Sequence changes in a nanobody designed against a Marinitoga nucleotidyltransferase domain

The target was a polymerase beta nucleotidyltransferase domain-containing protein from Marinitoga, possibly one domain of the full protein. The site spanned a partly hydrophobic helical face, neighbouring strands and nearby loops. The binder was a 121-residue nanobody, numbered sequentially along its chain. All structures and binding effects here were model predictions, and experiments might show otherwise.

Target sequence: MRINEIWNKKKLRKDLIKIFSNNKKIKKVVLFGSRAKENFKNGSDIDIALYGEVLNINDIVSIQVEIEKLEIPYGIDLIIYNKIDSKELKEHIDRVGKILYKRD

Starting nanobody: QVQLVESGGGLVQPGGSLRLSCAASGIFFRYLDVGWYRQAPGKQRELVARSTRDGSTEYADSVKGRFTISRDNDKSTVYLQMNSLKPEDTAVYYCNIAYRARYPGLAIESWGQGTQVTVSS

Initially, the binder's CDR1 lay along the target helix running from Ile57 to Glu68. Its CDR3 reached from that helix to the strands carrying target Phe32, Asp47 and Asp77 to Ile80. Each round altered the parent sequence, meaning the best design so far, and was compared with it.

Round 1 combined I27Q in CDR1 with A101K and R102L in CDR3, which would probably compromise binding severely. In the parent, Ile27 packed on target Ile57, Asn58 and Val61, Ala101 on Ile79, and Arg102 on Lys37 and Asp77. The variant could not be placed reliably on the target, so the loss could not be traced to any one change. The parent was retained.

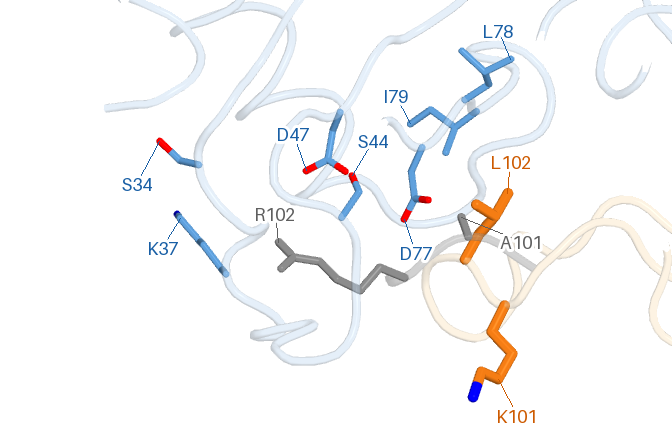
R102L and A101K near target Lys37, Asp47, Asp77 and Ile79, with old side chains in gray, new ones in orange and target residues in blue. Dashes in these pictures mark polar contacts in a single prediction; a bond that most other predictions lack is treated as absent in the text.

In round 2, the binder with Y99L in CDR3 was predicted to underperform the parent and was dropped. Tyr99 had packed on target Ile57, Ile60 and Leu78 and formed hydrogen bonds with Gln64 and the Leu78 backbone. Leucine kept only the isoleucine contacts, suggesting that it was too short to span the space between helix and strand.

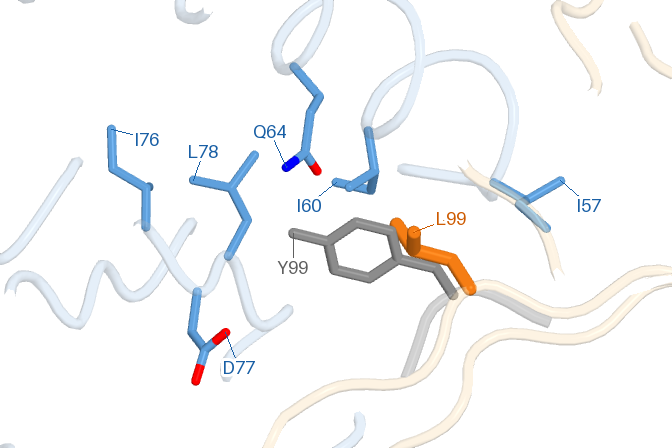
Y99L with target Ile57, Ile60, Gln64 and Leu78.

Round 3 tested F28G, R102Y and Y103Q, and the computed verdict was an equivalent binder. Gly28 gave up most of the packing on target Val65. Gln103 lost the tyrosine's contacts with target Phe32, Asp47 and Leu89, but its backbone bonded to Asp77. Tyr102 stayed against Asp77 and removed a positive charge near target Lys37. Gains and losses may have cancelled, and the parent stood.

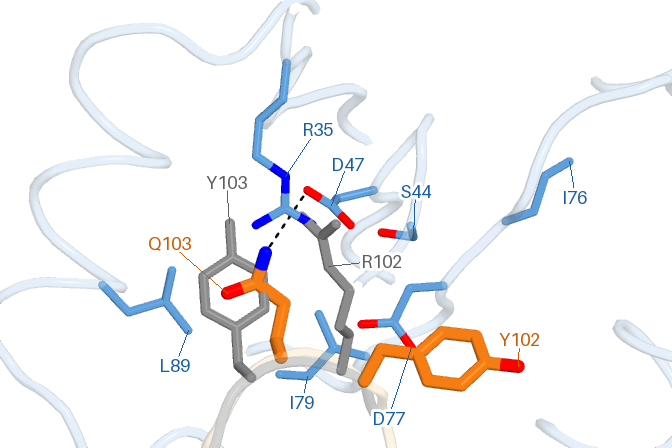
Y103Q and R102Y with target Ser44, Asp47, Asp77, Ile79 and Leu89.

Round 4 introduced G105S in CDR3, which raised affinity in silico. Glycine had made no stable contact, whereas serine packed on target Ile79 and Lys83, and the adjacent binder Leu106 gained a backbone hydrogen bond with Lys83. Serine is less flexible than glycine and may have settled the loop against the target. This variant became the parent.

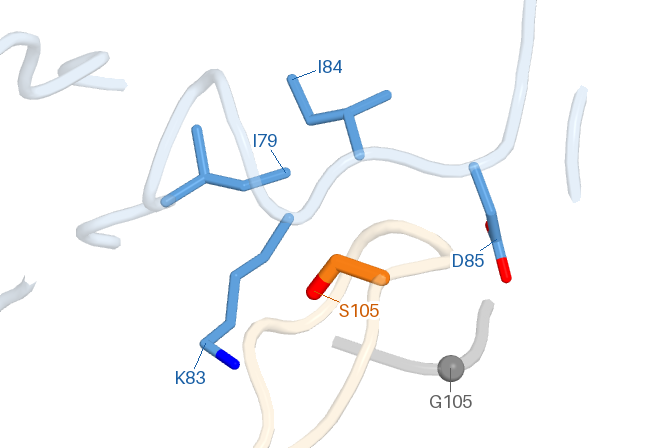
G105S with target Ile79, Lys83, Ile84 and Asp85, the old binder superimposed on the new pose.

Round 5 made R53K in CDR2, which would probably leave binding about the same. Arg53 had formed a salt bridge with target Asp77, while lysine found no lasting partner. That bridge therefore appeared to contribute little. The change was not kept.

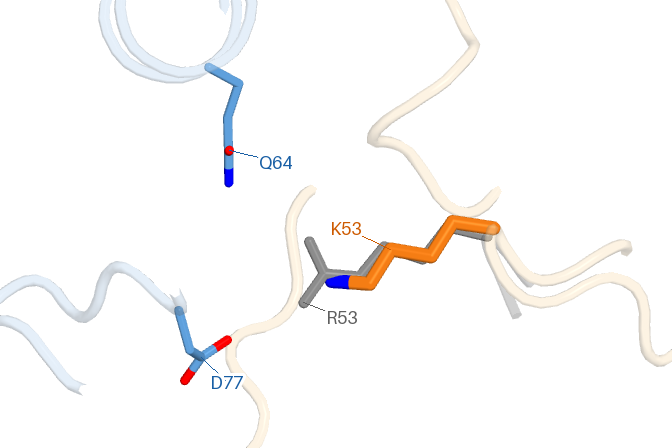
R53K with target Gln64 and Asp77.

In round 6, the binder with Y31R in CDR1 was predicted to fall far short of the parent. Tyr31 had packed on target Gln64 and Val65 and formed a hydrogen bond with Glu68. Arginine made a salt bridge with Glu68 but lost Val65, suggesting that nonpolar cover on this helix was worth more than an exposed charge pair. Tyr31 was retained.

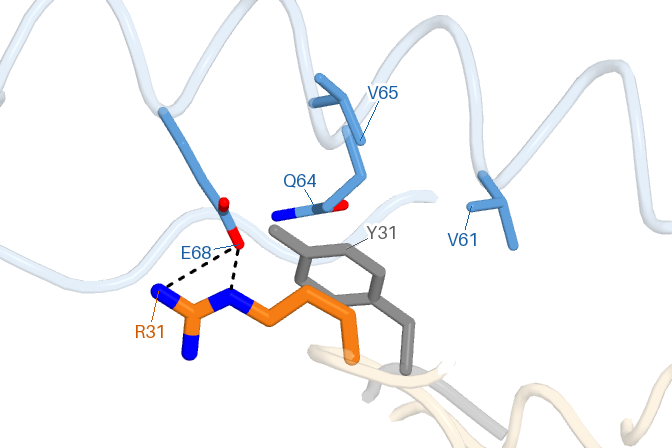
Y31R with target Val61, Gln64, Val65 and Glu68.

Round 7 tested I27K, and the modelled result was a badly impaired binder. Ile27 had rested on target Ile57 and Val61, whereas lysine made no stable contact, and the salt bridge from binder Arg30 to target Glu68 also disappeared. A charged side chain probably suited this hydrophobic patch poorly. The change was discarded.

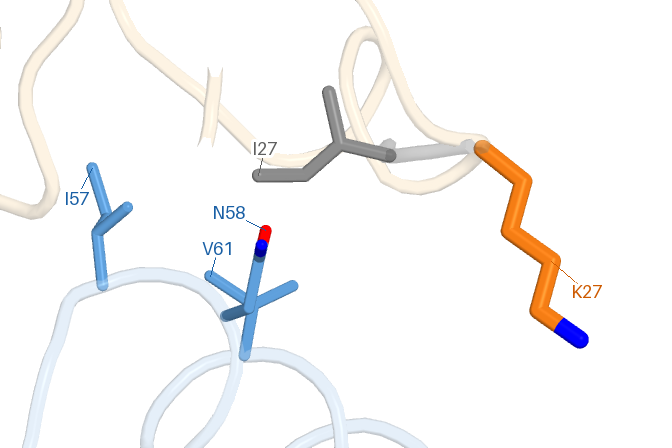
I27K with target Ile57, Asn58 and Val61.

Round 8 combined Y99K, P104A and S110V in CDR3, which sharply lowered affinity in silico and was not pursued. No dependable pose emerged. Pro104 and Ser110 had only grazed the target, so replacing the ring that packed on target Ile60 and Leu78 with a charge was a plausible cause. Losing the proline could also have altered the loop.

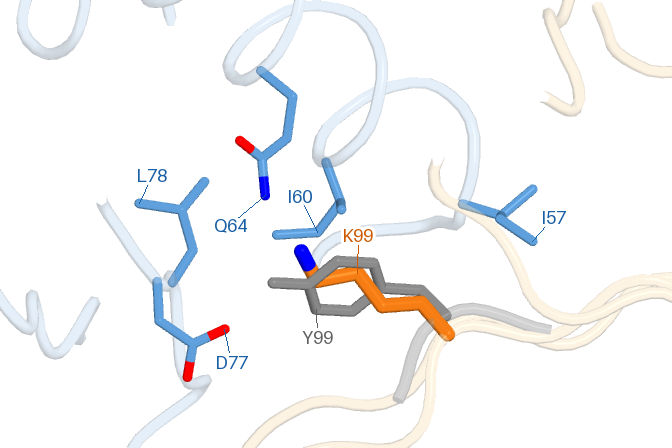
Y99K with target Ile57, Ile60, Gln64 and Leu78, the variant superimposed on the earlier design's pose.

Round 9 brought together I27R, Y31K and S105A, which would probably weaken binding. Arg27 lost the packing on target Ile57 and only brushed Val61. Lys31 exchanged packing on target Gln64 and Val65 for a salt bridge with Glu68, while Ala105 kept Ile79 and traded Lys83 for Ile84. The result agreed with the earlier charged CDR1 variants, although the three effects were not separable. The parent was kept.

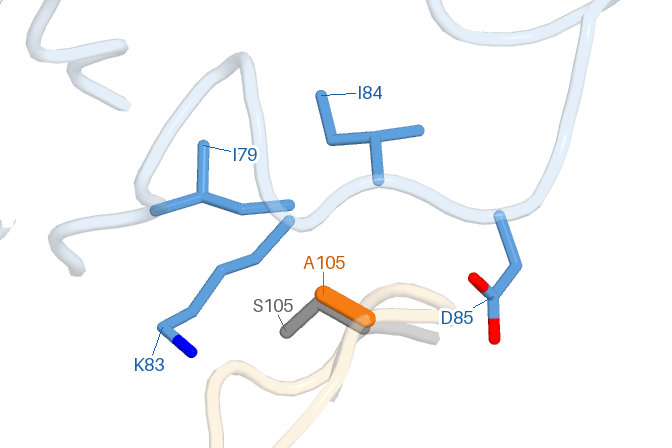
S105A with target Ile79, Lys83, Ile84 and Asp85.

In round 10, the binder with A98S, R100K and S105G in CDR3 was predicted to bind much more weakly than the parent and was set aside. Positions 98 and 100 had little or no target contact before or after. Restoring glycine removed the packing on target Ile79 and Lys83, and the backbone bond from binder Leu106 to Lys83 vanished. This reversal of round 4 probably explained part of the loss.

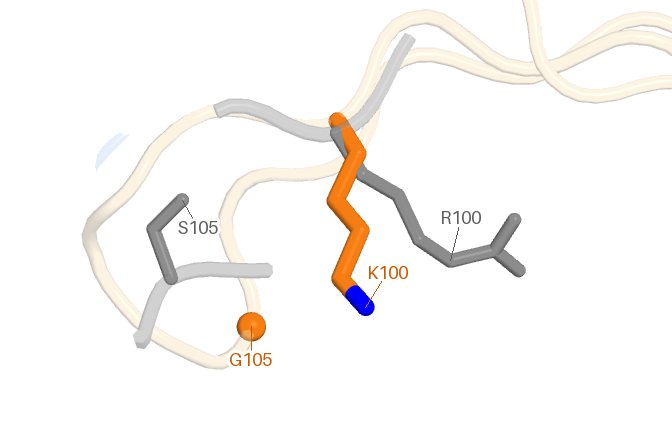
S105G and R100K, the old binder superimposed on the new pose, with no target residue near enough to draw.

Round 11 tested A101T, and the computed verdict was an improved binder. Alanine had packed on target Ile79, and threonine reached Asp77 as well. The neighbouring binder Arg102 gained a salt bridge with target Asp47, although the backbone bond to Lys83 was lost. A small polar side chain may have suited this boundary between acidic and nonpolar surface. The change was carried forward.

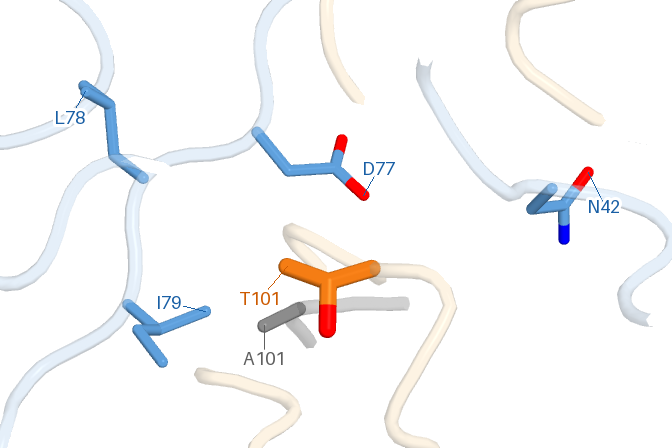
A101T with target Asn42, Asp77, Leu78 and Ile79.

Round 12 combined F28A, Y99F and L106A, which raised affinity in silico. Phe99 lost the hydroxyl's hydrogen bonds but kept the packing on target Ile57, Ile60, Gln64 and Leu78 and added Val61. Ala28 left target Val65, and Ala106 retained only Ile79, while binder Ser105 gained contact with target Asp85 and Ser86, including a backbone hydrogen bond to Asp85. No change could be credited alone, but the Tyr99 hydroxyl appeared dispensable. All three entered the parent sequence.

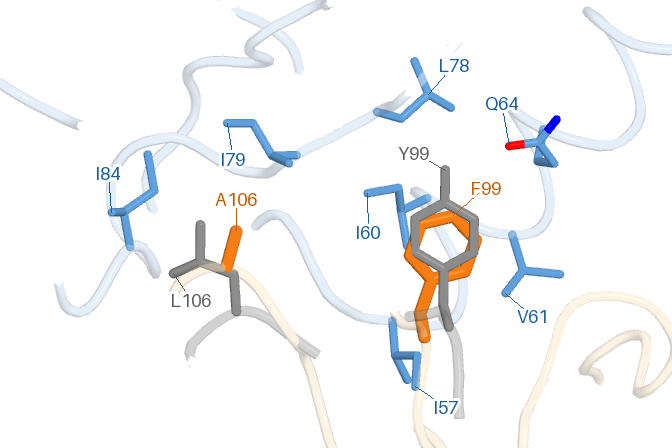
Y99F and L106A with target Ile57, Ile60, Val61, Gln64, Leu78 and Ile79.

Round 13 made I108T in CDR3, which would probably compromise binding. Ile108 had packed on target Ile57, Ile60, Ile80 and Lys83, and threonine lost Ile60 and Ile80. The smaller, more polar side chain presumably filled this hydrophobic recess less well. Isoleucine was retained.

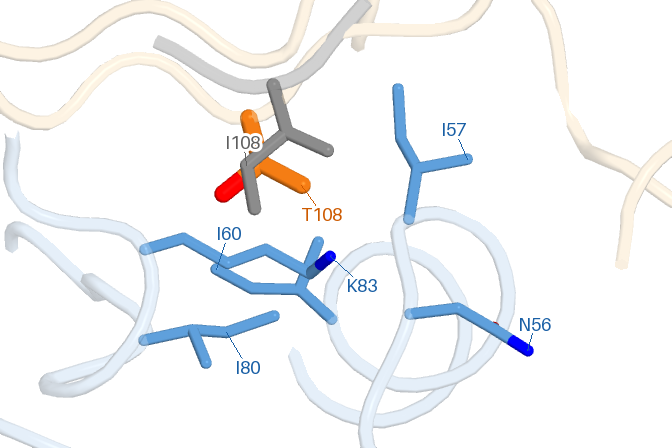
I108T with target Ile57, Ile60, Ile80 and Lys83.

In round 14, the binder with R102S, Y103Q and A106V was predicted to underperform the parent by a wide margin and was dropped. Ser102 replaced salt bridges to target Asp47 and Asp77 with hydrogen bonds to Asp77, and Gln103 lost Phe32 and Asp47. Val106 added target Ile84, but binder Ser105 detached from Asp85 and Ser86. Y103Q had been tolerated in round 3, so the loss may have depended on the accompanying changes or the newer parent.

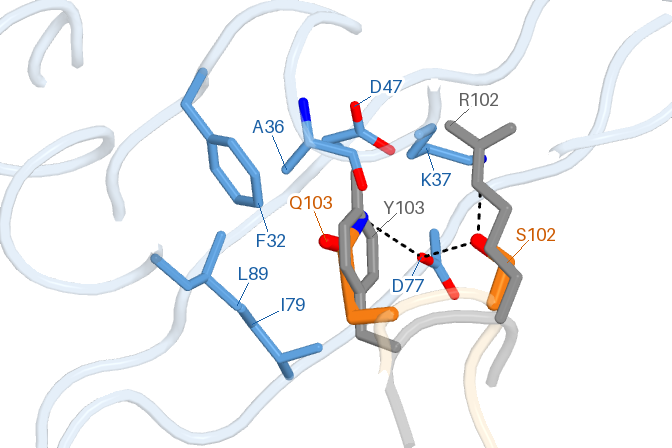
Y103Q and R102S with target Phe32, Asp47, Asp77 and Leu89.

Round 15 tested L32G, F99I and I108S, and the modelled result was a severely impaired binder. Gly32 lost the leucine's packing on target Ile57 and Val61, Ile99 no longer reached Gln64 or Leu78, and Ser108 kept only Ile57. Each change removed nonpolar bulk from the same region, and together they probably hollowed out the interface. None was kept.

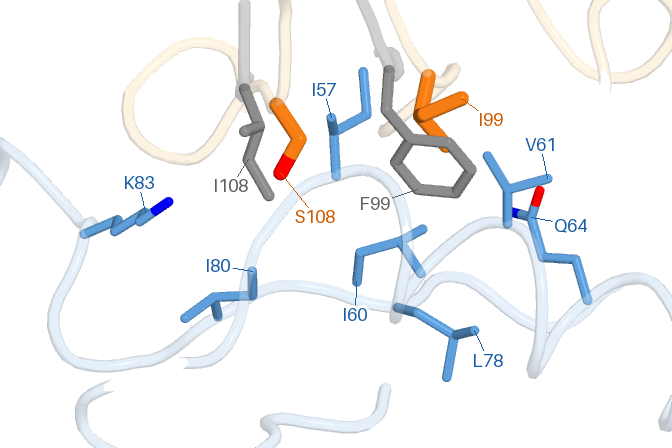
F99I and I108S with target Ile57, Ile60, Val61, Gln64, Leu78 and Ile80.

Round 16 introduced Y31N, which lowered affinity in silico. Tyr31 had packed on target Gln64, Val65 and Glu68, with a hydrogen bond to Glu68, whereas asparagine only skimmed them. It was probably too short and polar to cover the helix. The parent stood.

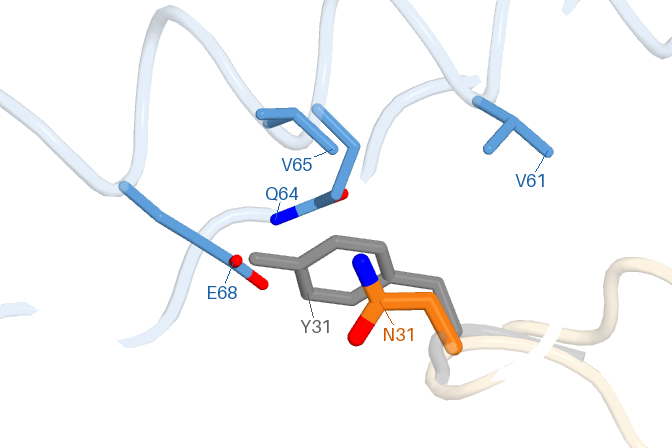
Y31N with target Gln64, Val65 and Glu68.

Round 17 combined Y31L, V34A and R102K, which would probably improve binding. Leu31 gave up target Val65 and Glu68 but packed on Val61 and Gln64. Lys102 kept the salt bridges with target Asp47 and Asp77 and added Asp45, while binder position 34 had no stable contact in either form. Nonpolar packing and better charge pairing were both plausible contributors, though neither was isolated. The variant became the parent.

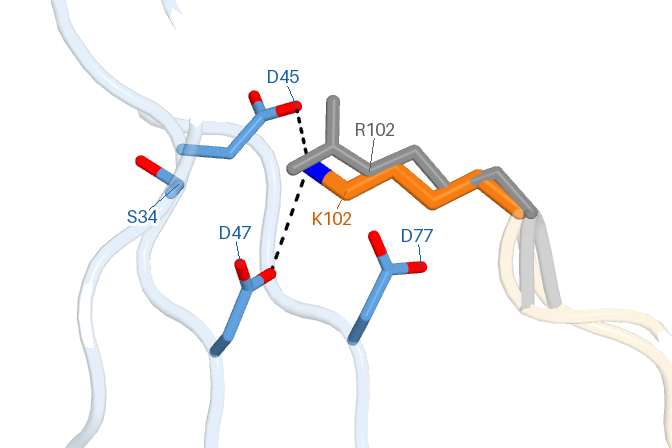
R102K with target Ser34, Asp45, Asp47 and Asp77.

In round 18, the binder with F99L was predicted to underperform the parent and was not retained. Phe99 had packed on target Ile57, Ile60, Val61 and Gln64, but leucine reached only Ile60. As in round 2, an aliphatic side chain seemed unable to match the reach of a ring.

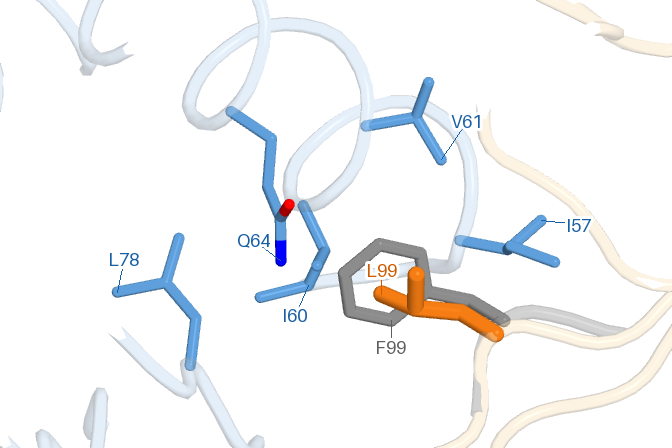
F99L with target Ile57, Ile60, Val61 and Gln64.

Round 19 tested G26Y, L32R and I108L, and the computed verdict was a greatly impaired binder. Tyr26 lost the glycine's backbone hydrogen bond to target Asn58. Arg32 bonded to Asn58 and packed on Val61, which Leu32 had only brushed, while binder Ile27 lost target Ile57 and Val61. Leu108 lost target Ile60. Bulkier CDR1 residues may have displaced the loop, but the changes were not tested separately. The parent was kept.

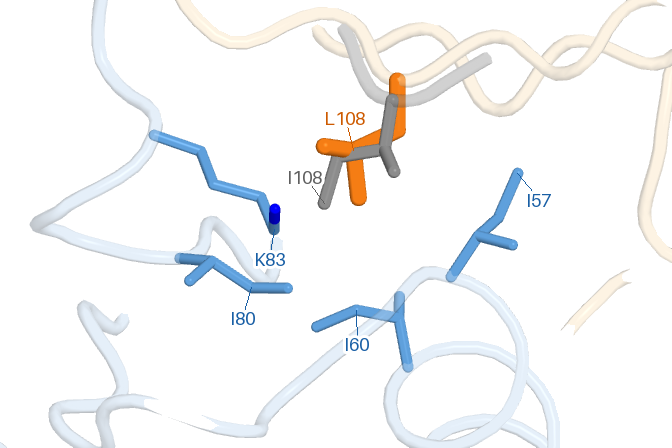
I108L with target Ile57, Ile60, Ile80 and Lys83.

The best design was the round 17 variant, carrying F28A, Y31L, V34A, Y99F, A101T, R102K, G105S and L106A. It was predicted to bind far better than the starting nanobody, and its interface was modelled with confidence.

Final nanobody: QVQLVESGGGLVQPGGSLRLSCAASGIAFRLLDAGWYRQAPGKQRELVARSTRDGSTEYADSVKGRFTISRDNDKSTVYLQMNSLKPEDTAVYYCNIAFRTKYPSAAIESWGQGTQVTVSS

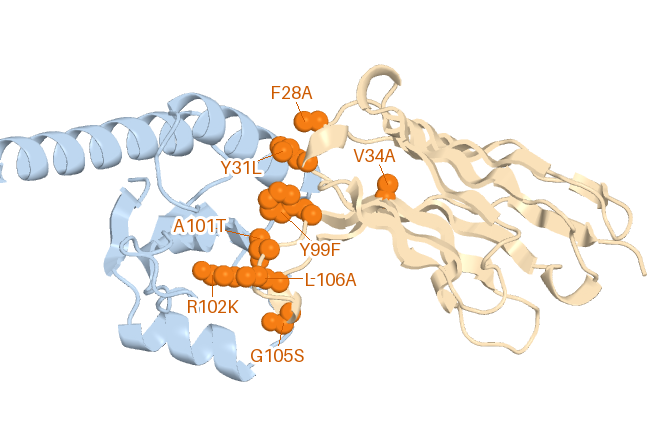
The final complex, with the target in pale blue, the binder in pale orange and side chains that differ from the start as orange spheres.

Overall, the predictions favored nonpolar cover over target Ile57, Ile60, Val61 and Ile80, supplied by isoleucine at binder positions 27 and 108 and an aromatic ring at 99. Position 31 did best with leucine or tyrosine against the same helix. Toward the acidic cluster of target Asp45, Asp47 and Asp77, the favored designs placed threonine at binder position 101 and a positive side chain at 102, with Tyr103 on target Phe32 and Leu89, although the evidence for 102 and 103 came only from combined changes. Serine was preferred to glycine at binder position 105, beside the target's Lys83 to Ser86 segment. The predictions argued against positive charge at binder positions 27 and 31, even when a salt bridge formed, and against smaller or more polar replacements for Phe99 and Ile108.